Target sequence: MIMSLDQVVGSWEYDTSENVEEYMDDLGLSDEMKEKARQSQPRYEIEHDGTTWTFRAIMGDFKRETKFKLGEAFQTSTIDGREVTSTVRQDGNKLVEEQAHPAFNSTITRWVEGDNLMMTITAKSVMCKVKYRKTD

Starting binder sequence: SKERIEELEKEDRMLFQLLFFLLMMLVQLRFQIASAHDEIEDSDDDEEAEEFKEMIRELRAKAKEVRKTIHAIIKELREVMKELKREKSQ

Predicted starting complex, target first:
């Protein structure tokens, strides 16, 4: 079971998200600016030592790490600044993160399709989807 | 000058990194607002629905501030990119 999750281990860079592309269009960004924005997004490194998982976001010289063990709750922050309690579990070939906050709960699901790391964020009937591609 | 071009290129990269981060934040805020609207539609409790309505107001206020910052960054990026083209054409 743990070996089936080794597919998510690696280095990943942003490929696309329909939502981000819509915002760039609405803001009237030129094709040059949109491409530069796509190339500037953080890269993610995912690794584990058999017990402890590390998610590392890298943007230029800056790094942010999140460490956790499957099934054990940990504290983290969302990109919008909420402090949440997260627990990550394995569901087949997927990592499923349940984020709990008194006012708002969400689920982040990550899995691999070919050379892509897929990520969805869901709450109720609403879903956001982000696709990353394997780097070099 | 080469030093000026390198300076502008560094500023360009940093501003695009911040721009992308703020775009991702807007996506997350929009997602939360949409989810809160679904909670209101599913609620039979007026007090619960009002709590979600207040959350939406707060999320919209935050999104407005993020959009203001994005517009300022885009304005600065256009100036930096224009200056880069000018410096490289000399």
């Amino acid at each position: 079971m743990i070996m089936s999750l080794d597919q998510v281990v690696g280095s990943w860079e942003y490929d696309t998200s329909e939502n981000v592309e819509e915002y760039m269009d609405d803001l009237g960004l030129s094709d040059e600016m949109k491409e530069k924005a796509r190339q500037s997004q953080p890269r993610y490194e995912i690794e584990h030592d058999g017990t402890t998982w590390t998610f590392r976001a890298i943007m230029g010289d800056f790094k942010r790490e999140t460490k956790f063990k499957l099934g054990e709750a940990f504290q983290t922050s969302t990109i919008d600044g909420r402090e949440v309690t997260s627990t990550v579990r394995q569901d087949g070939n997927k990592l499923v993160e349940e984020q709990a906050h008194p006012a708002f709960n969400s689920t982040i699901t990550r899995w691999v399709e070919g050379d892509n790391l897929m990520m969805t964020i869901t709450a109720k009937s609403v879903m956001c989807k982000v696709k990353y591609r394997k780097t070099d | 000058s080469k030093e000026r071009i390198e300076e502008l290129e560094k500023e360009d990269r940093m501003l695009f990194q911040l721009l992308f981060f703020l775009l991702m934040m807007l996506v997350q805020l929009r997602f939360q607002i949409a989810s809160a609207h679904d909670e209101i539609e599913d609620s039979d409790d007026d007090e619960e629905a009002e709590e979600f309505k207040e959350m939406i107001r707060e999320l919209r206020a935050k999104a407005k501030e993020v959009r203001k910052t994005i517009h300022a960054i885009i304005k600065e990026l256009r100036e930096v990119m224009k200056e880069l083209k000018r410096e490289k054409s000399q």

The target is fatty acid-binding protein 1-like isoform X1 from Lineus longissimus, and the binder is a 90-residue helical minibinder. The site spans the target's helices (Tyr23, Met33, Lys36), strands (Ile121, Val126) and loops (Ile79, Asp80, Phe104, Lys124). All structures and outcomes here are computed, not measured.

Each round mutates the baseline, the best design so far. Residues belong to the binder unless marked as the target's.

## Round 1

Problem: Is F21Y likely to hurt the interaction?

Solution: No, predicted binding stays about the same. Tyr21 keeps Phe21's packing against target Ile79 and adds a hydrogen bond to that residue's backbone, without evident benefit. Phe21 stays.

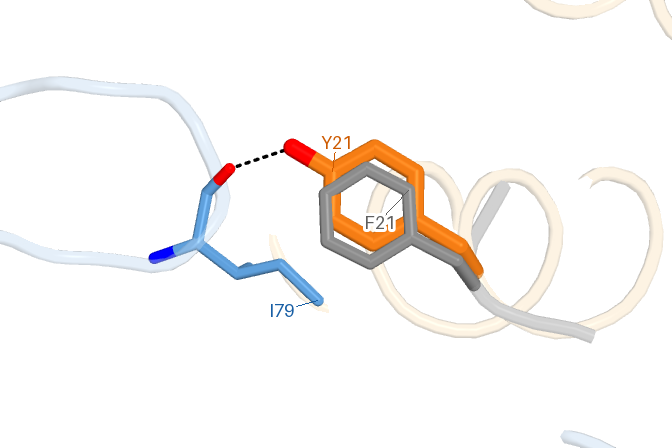
F21Y beside target Ile79, with the old side chain gray, the new one orange and the target blue. The close-ups each come from a single predicted structure, whose polar contacts are dashed; the description keeps to bonds found in a majority of the models.

## Round 2

Problem: Is this binder improved by Q32S?

Solution: It appears so in the model, and Q32S joins the baseline. Like glutamine, serine hydrogen-bonds to target Asp80 and Arg82 and touches target Phe104. Its smaller size may let helix 1 settle better, since Val27 now reaches target Cys128 and Phe31 reaches target Ser106.

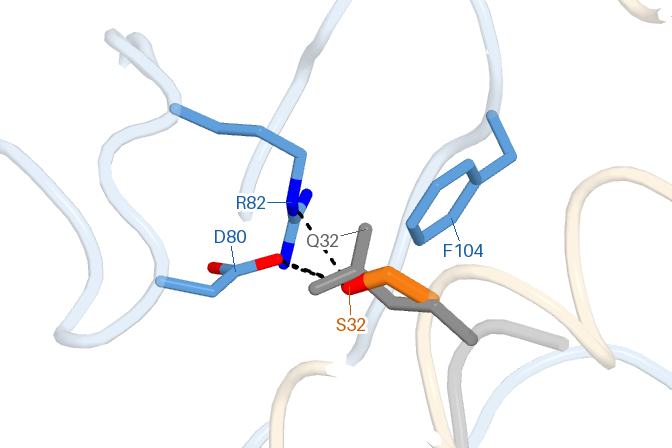
Q32S with target Asp80, Arg82 and Phe104.

## Round 3

Problem: How does D38E stack up against the baseline?

Solution: Roughly level in predicted binding, so Asp38 stays. The longer glutamate keeps contact with target Lys124 and Ser125, adding a hydrogen bond to the latter's backbone and packing against target Val126. Either acid seems to suit this loop.

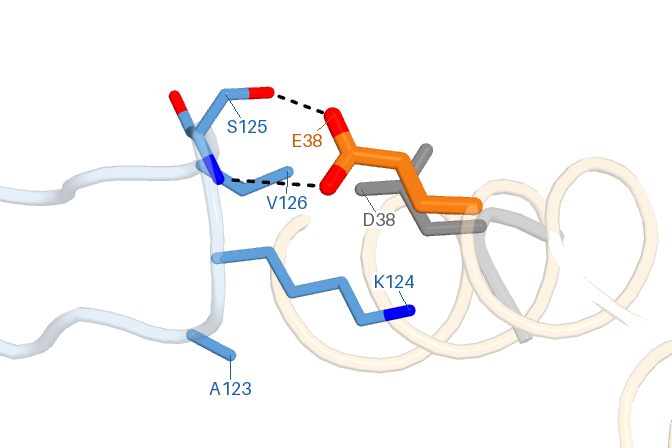
D38E with target Lys124, Ser125 and Val126.

## Round 4

Problem: Would L26I, F31A and A36K make the binder better?

Solution: Probably not; the prediction is far worse. Phe31 nestles among target Phe104, Ile121, Ala123 and Val126, whereas alanine touches only target Met127. Ile26 still meets target Tyr23, and Lys36 gains a hydrogen bond to the backbone of target Ala103. The vacated hydrophobic pocket is the likeliest cause, though F31A is not tested alone.

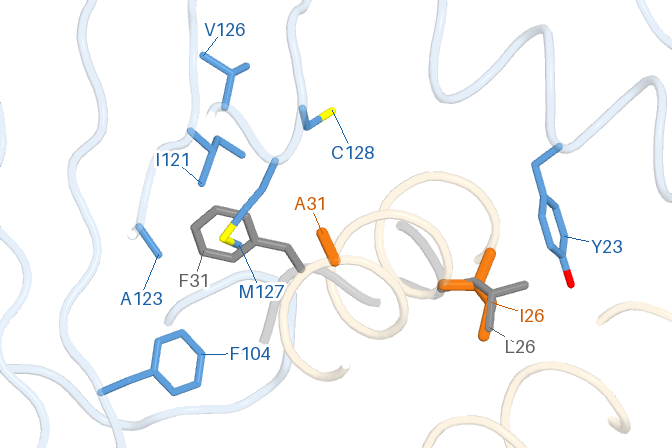
F31A and L26I with target Tyr23, Phe104, Ile121 and Val126.

## Round 5

Problem: Is the combination F16D, F31L and K62M favourable or unfavourable?

Solution: Strongly unfavourable for predicted binding. Asp16 forms a salt bridge with target Lys36 but gives up the ring's packing against target Met33 and Ala37. Leu31 remains in the pocket without reaching target Phe104, and Met62 loses the hydrogen bond to target Asp80. Any of these losses could contribute.

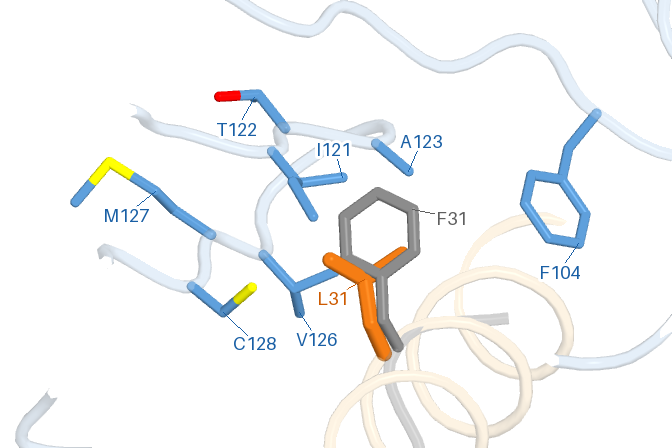
F31L with target Phe104, Ile121, Ala123 and Val126.

## Round 6

Problem: After K62R, does the binder attach better?

Solution: No, it is predicted to attach about as before. Arginine, also long and positive, reproduces lysine's hydrogen bond to the backbone of target Asp80. Lys62 stays.

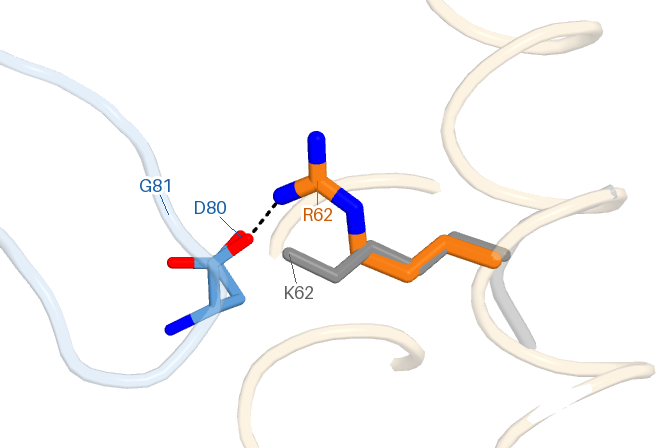
K62R with target Asp80 and Gly81.

## Round 7

Problem: Is L23I likely to weaken the interaction?

Solution: No, the modelled interaction is about the same. Packing shifts from target Met24 to target Leu27, plausibly an even hydrophobic trade. Leu23 stays.

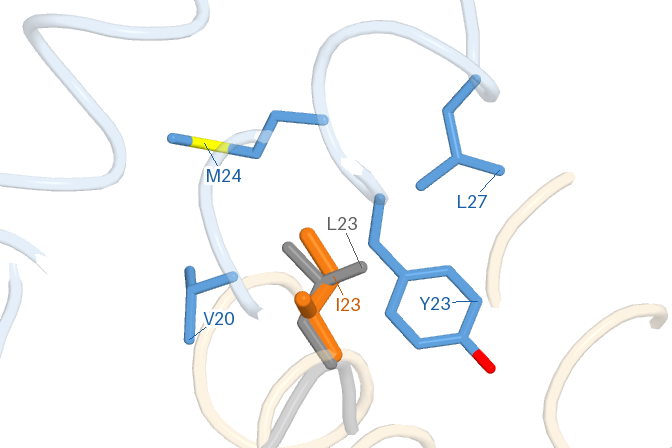
L23I with target Tyr23, Met24 and Leu27.

## Round 8

Problem: Does S35V improve this binder?

Solution: It appears not; the prediction hardly moves. Valine keeps contact with target Phe104 and adds target Ala123 and Val126. Losses elsewhere, including Phe16's backbone hydrogen bond to target Ser40, may offset the gain. Ser35 stays.

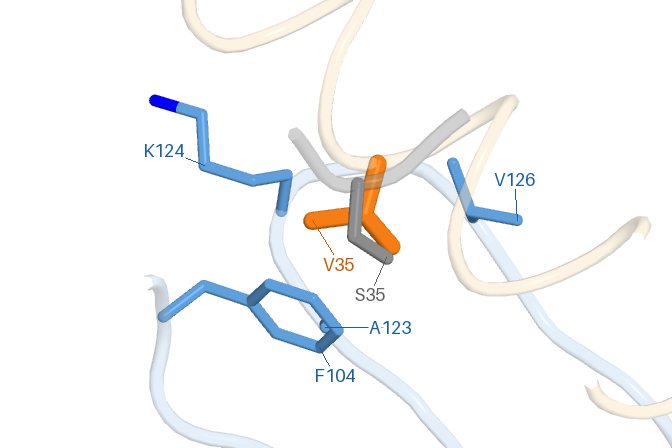
S35V with target Phe104, Ala123 and Val126.

## Round 9

Problem: How does R30Y compare with the baseline?

Solution: Roughly level in computed binding. Arg30 only grazes target Glu22 and Tyr23, while tyrosine rests against the latter. That aromatic contact seems to add little, and Arg30 stays.

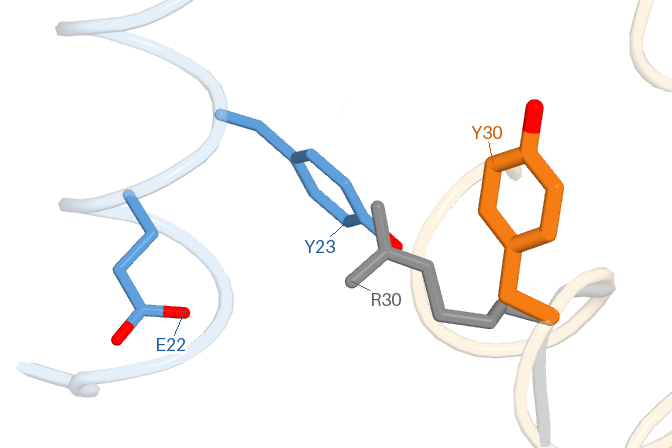
R30Y with target Glu22 and Tyr23.

## Round 10

Problem: Would F21Q make the binder better?

Solution: Probably not; it looks unchanged in the model. Glutamine touches target Met59 instead of target Ile79. Phe21 stays, but with tyrosine also tolerated, this position seems permissive.

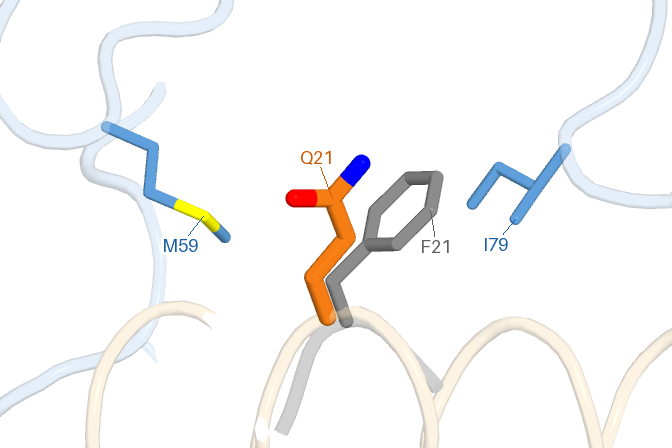
F21Q with target Met59 and Ile79.

## Round 11

Problem: Are L23M, M25Y and L77F together favourable or unfavourable?

Solution: Highly unfavourable, by prediction. Leu23, Met25 and Leu77 lie against target Met24, Ile79 and Met33, respectively. The variant cannot be placed reliably on the target, so its contacts are unknown; crowding by the two new rings is only a possibility.

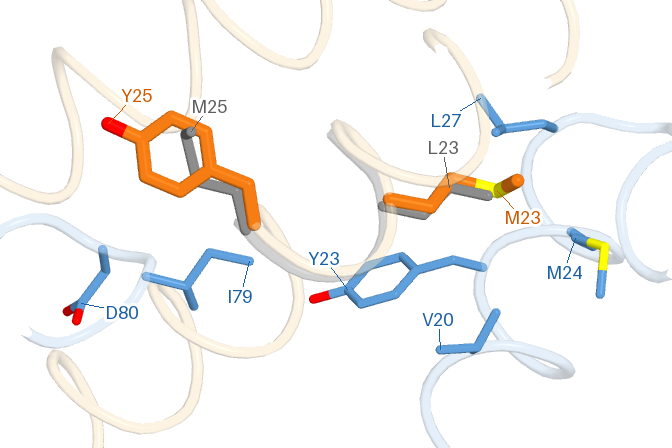
L23M and M25Y with target Met24, Ile79 and Asp80.

## Round 12

Problem: With E39H, K62Y and L77I, does the binder attach better?

Solution: No, it is expected to attach less well. His39 touches target Lys124 but lacks glutamate's salt bridge to it, and Tyr62 loses the hydrogen bond to target Asp80. Ile77 still meets target Met33, so the polar losses are the likelier explanation.

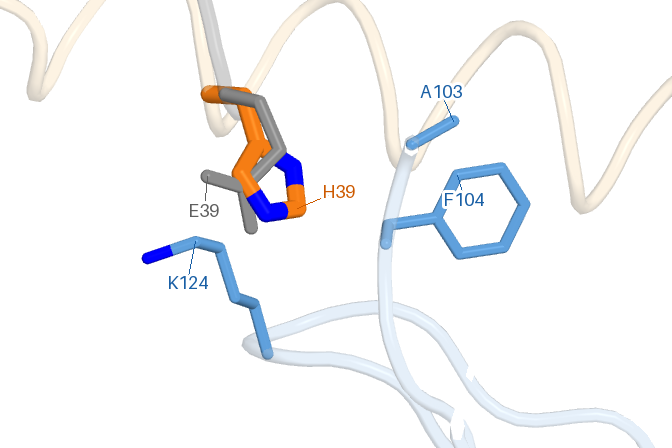
E39H with target Phe104 and Lys124.

## Round 13

Problem: Are M24K, A36L and E50A likely to hurt the interaction?

Solution: No, they are predicted to help, and all three join the baseline. Met24 and Ala36 only brush the target. Lys24 hydrogen-bonds to target Gln41 and lies against target Ile79, while Leu36 reaches the ring of target Phe104. Position 50 has no lasting contact either way. The added polar bond and hydrophobic packing plausibly explain the gain, but no mutation is isolated.

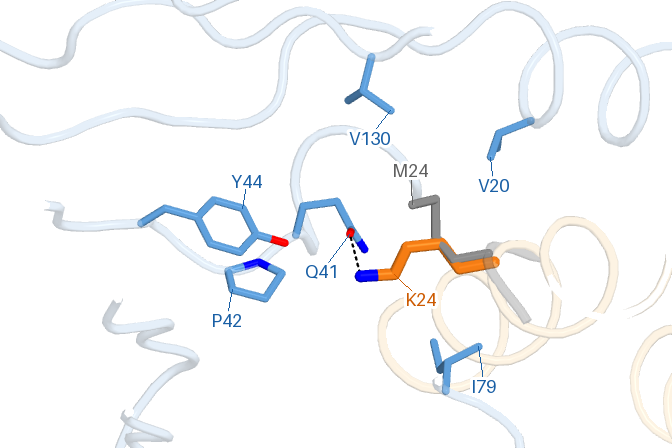
M24K with target Val20, Gln41 and Ile79.

## Round 14

Problem: Is this binder improved by F21Y, E39D and M81Q?

Solution: It appears not; predicted binding worsens sharply. Tyr21 still touches target Ile79, and Asp39 keeps the salt bridge to target Lys124 but no longer reaches target Phe104. Gln81 loses methionine's packing against target Glu32 and Met33. F21Y alone is neutral in round 1, which casts suspicion on the other two.

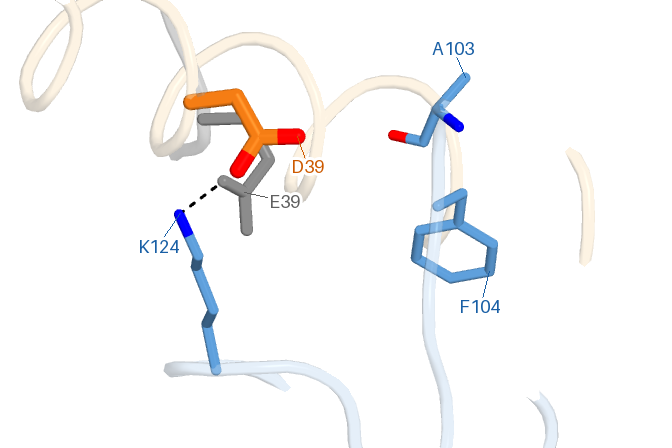
E39D with target Phe104 and Lys124.

## Round 15

Problem: How does the F16Y, Q28F and L59Q variant stack up against the baseline?

Solution: Behind it in predicted binding. Tyr16 preserves phenylalanine's contacts. Phe28 trades target Thr78 for target Asp80 and Ile121, Gln59 loses leucine's packing against target Arg82, and Lys62 loses its hydrogen bond to target Asp80. A poorer fit along this loop may be responsible.

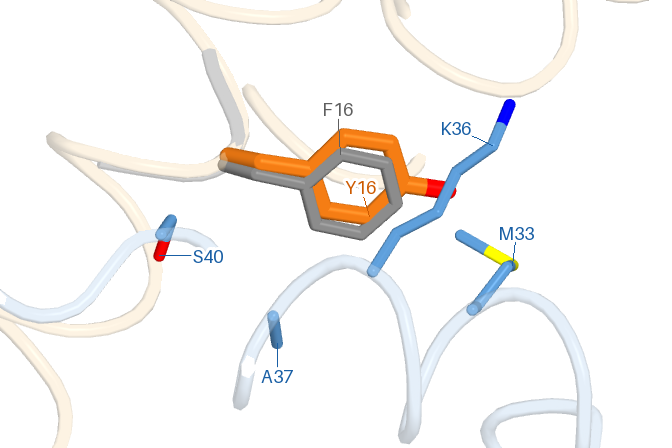
F16Y with target Met33, Lys36, Ala37 and Ser40.

## Round 16

Problem: Would L26F, Q28R and E39L make the binder better?

Solution: Probably not; the prediction is worse. Phe26 still meets target Tyr23, and Arg28 shifts contacts much as Phe28 does. Leu39 keeps glutamate's packing but, being uncharged, cannot form the salt bridge with target Lys124. That loss or the bulk at position 28 could be the cause.

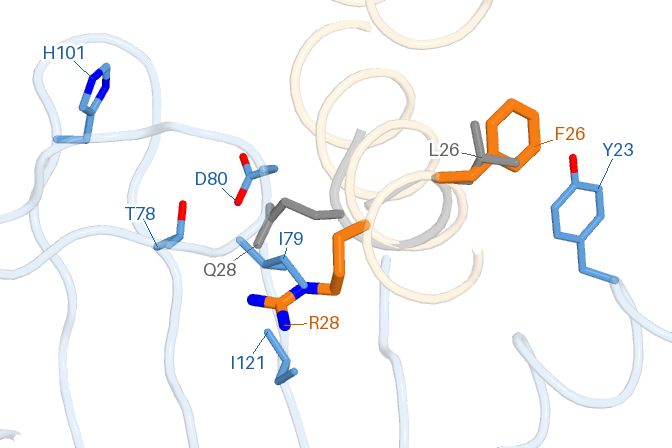
Q28R and L26F with target Tyr23, Ile79, Asp80 and Ile121.

## Round 17

Problem: Is combining F20I, R30K and D38E favourable or unfavourable?

Solution: Very unfavourable for modelled binding. Ile20 loses the ring's contacts with target Tyr14, Val20 and Arg38, and Lys24 loses its hydrogen bond to target Gln41. Lys30 swaps packing against target Tyr23 for a salt bridge with target Glu22, while Glu38 still bonds to target Ser125. Since D38E and R30Y are each neutral earlier, F20I is the leading suspect.

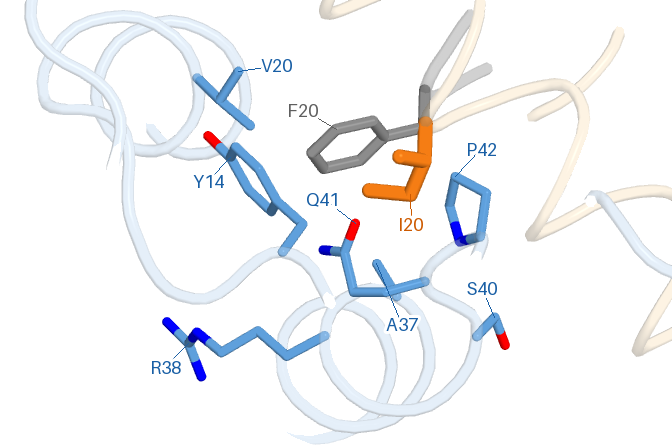
F20I with target Tyr14, Val20, Ala37 and Gln41.

## Round 18

Problem: After K24N, R30Q and L77K, does the binder attach better?

Solution: No, it is predicted to attach far less well. In the baseline, these positions contact target Gln41, Tyr23 and Met33, respectively. No dependable bound structure emerges for the variant, so explanations are tentative: asparagine may be too short, and lysine's charge may suit target Met33 poorly.

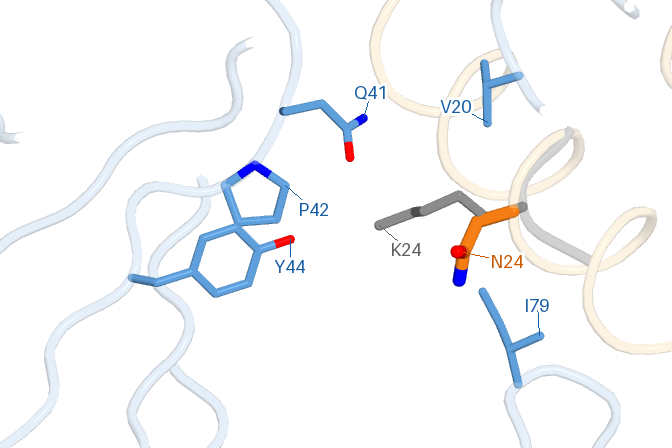
K24N laid onto the baseline's pose, with target Gln41 and Ile79.

## The final design

The best design carries Q32S, M24K, A36L and E50A, and is predicted to bind better than the start, with a confidently modelled interface.

Final sequence: SKERIEELEKEDRMLFQLLFFLLKMLVQLRFSIASLHDEIEDSDDDEEAAEFKEMIRELRAKAKEVRKTIHAIIKELREVMKELKREKSQ

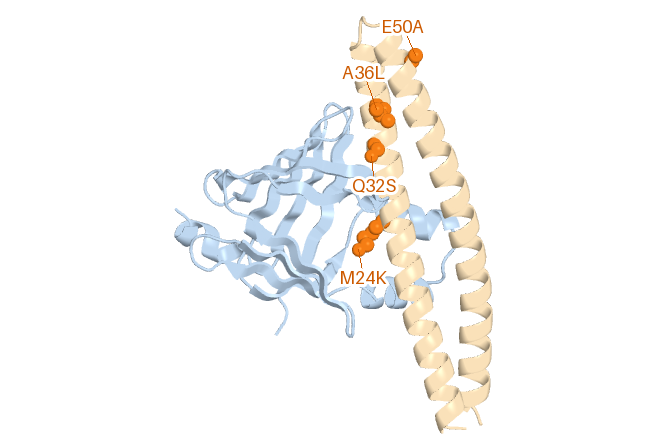
The final complex, with the target pale blue, the binder pale orange and the mutated side chains as orange spheres.

The predictions favor large aromatic anchors on helix 1: Phe16 against target Met33 and Ala37, Phe20 against target Tyr14 and Val20, and Phe31 in the pocket beside target Phe104. On helix 2, they favor hydrophobic Leu77 and Met81 over target Met33. Around this core, they favor Glu39 paired with target Lys124, and lysine or arginine at 62 for the backbone of target Asp80. Small Ser32 helps alone, while Lys24 and Leu36 belong to a helpful combination.

Positions 21, 23, 30, 35 and 38 tolerate the single mutations tried, but extra contacts there bring no predicted gain. Judging only from combined mutations, the predictions argue against shrinking the aromatic anchors, adding bulk at 28, removing the charge at 39 or 62, or placing polar side chains at 77 or 81.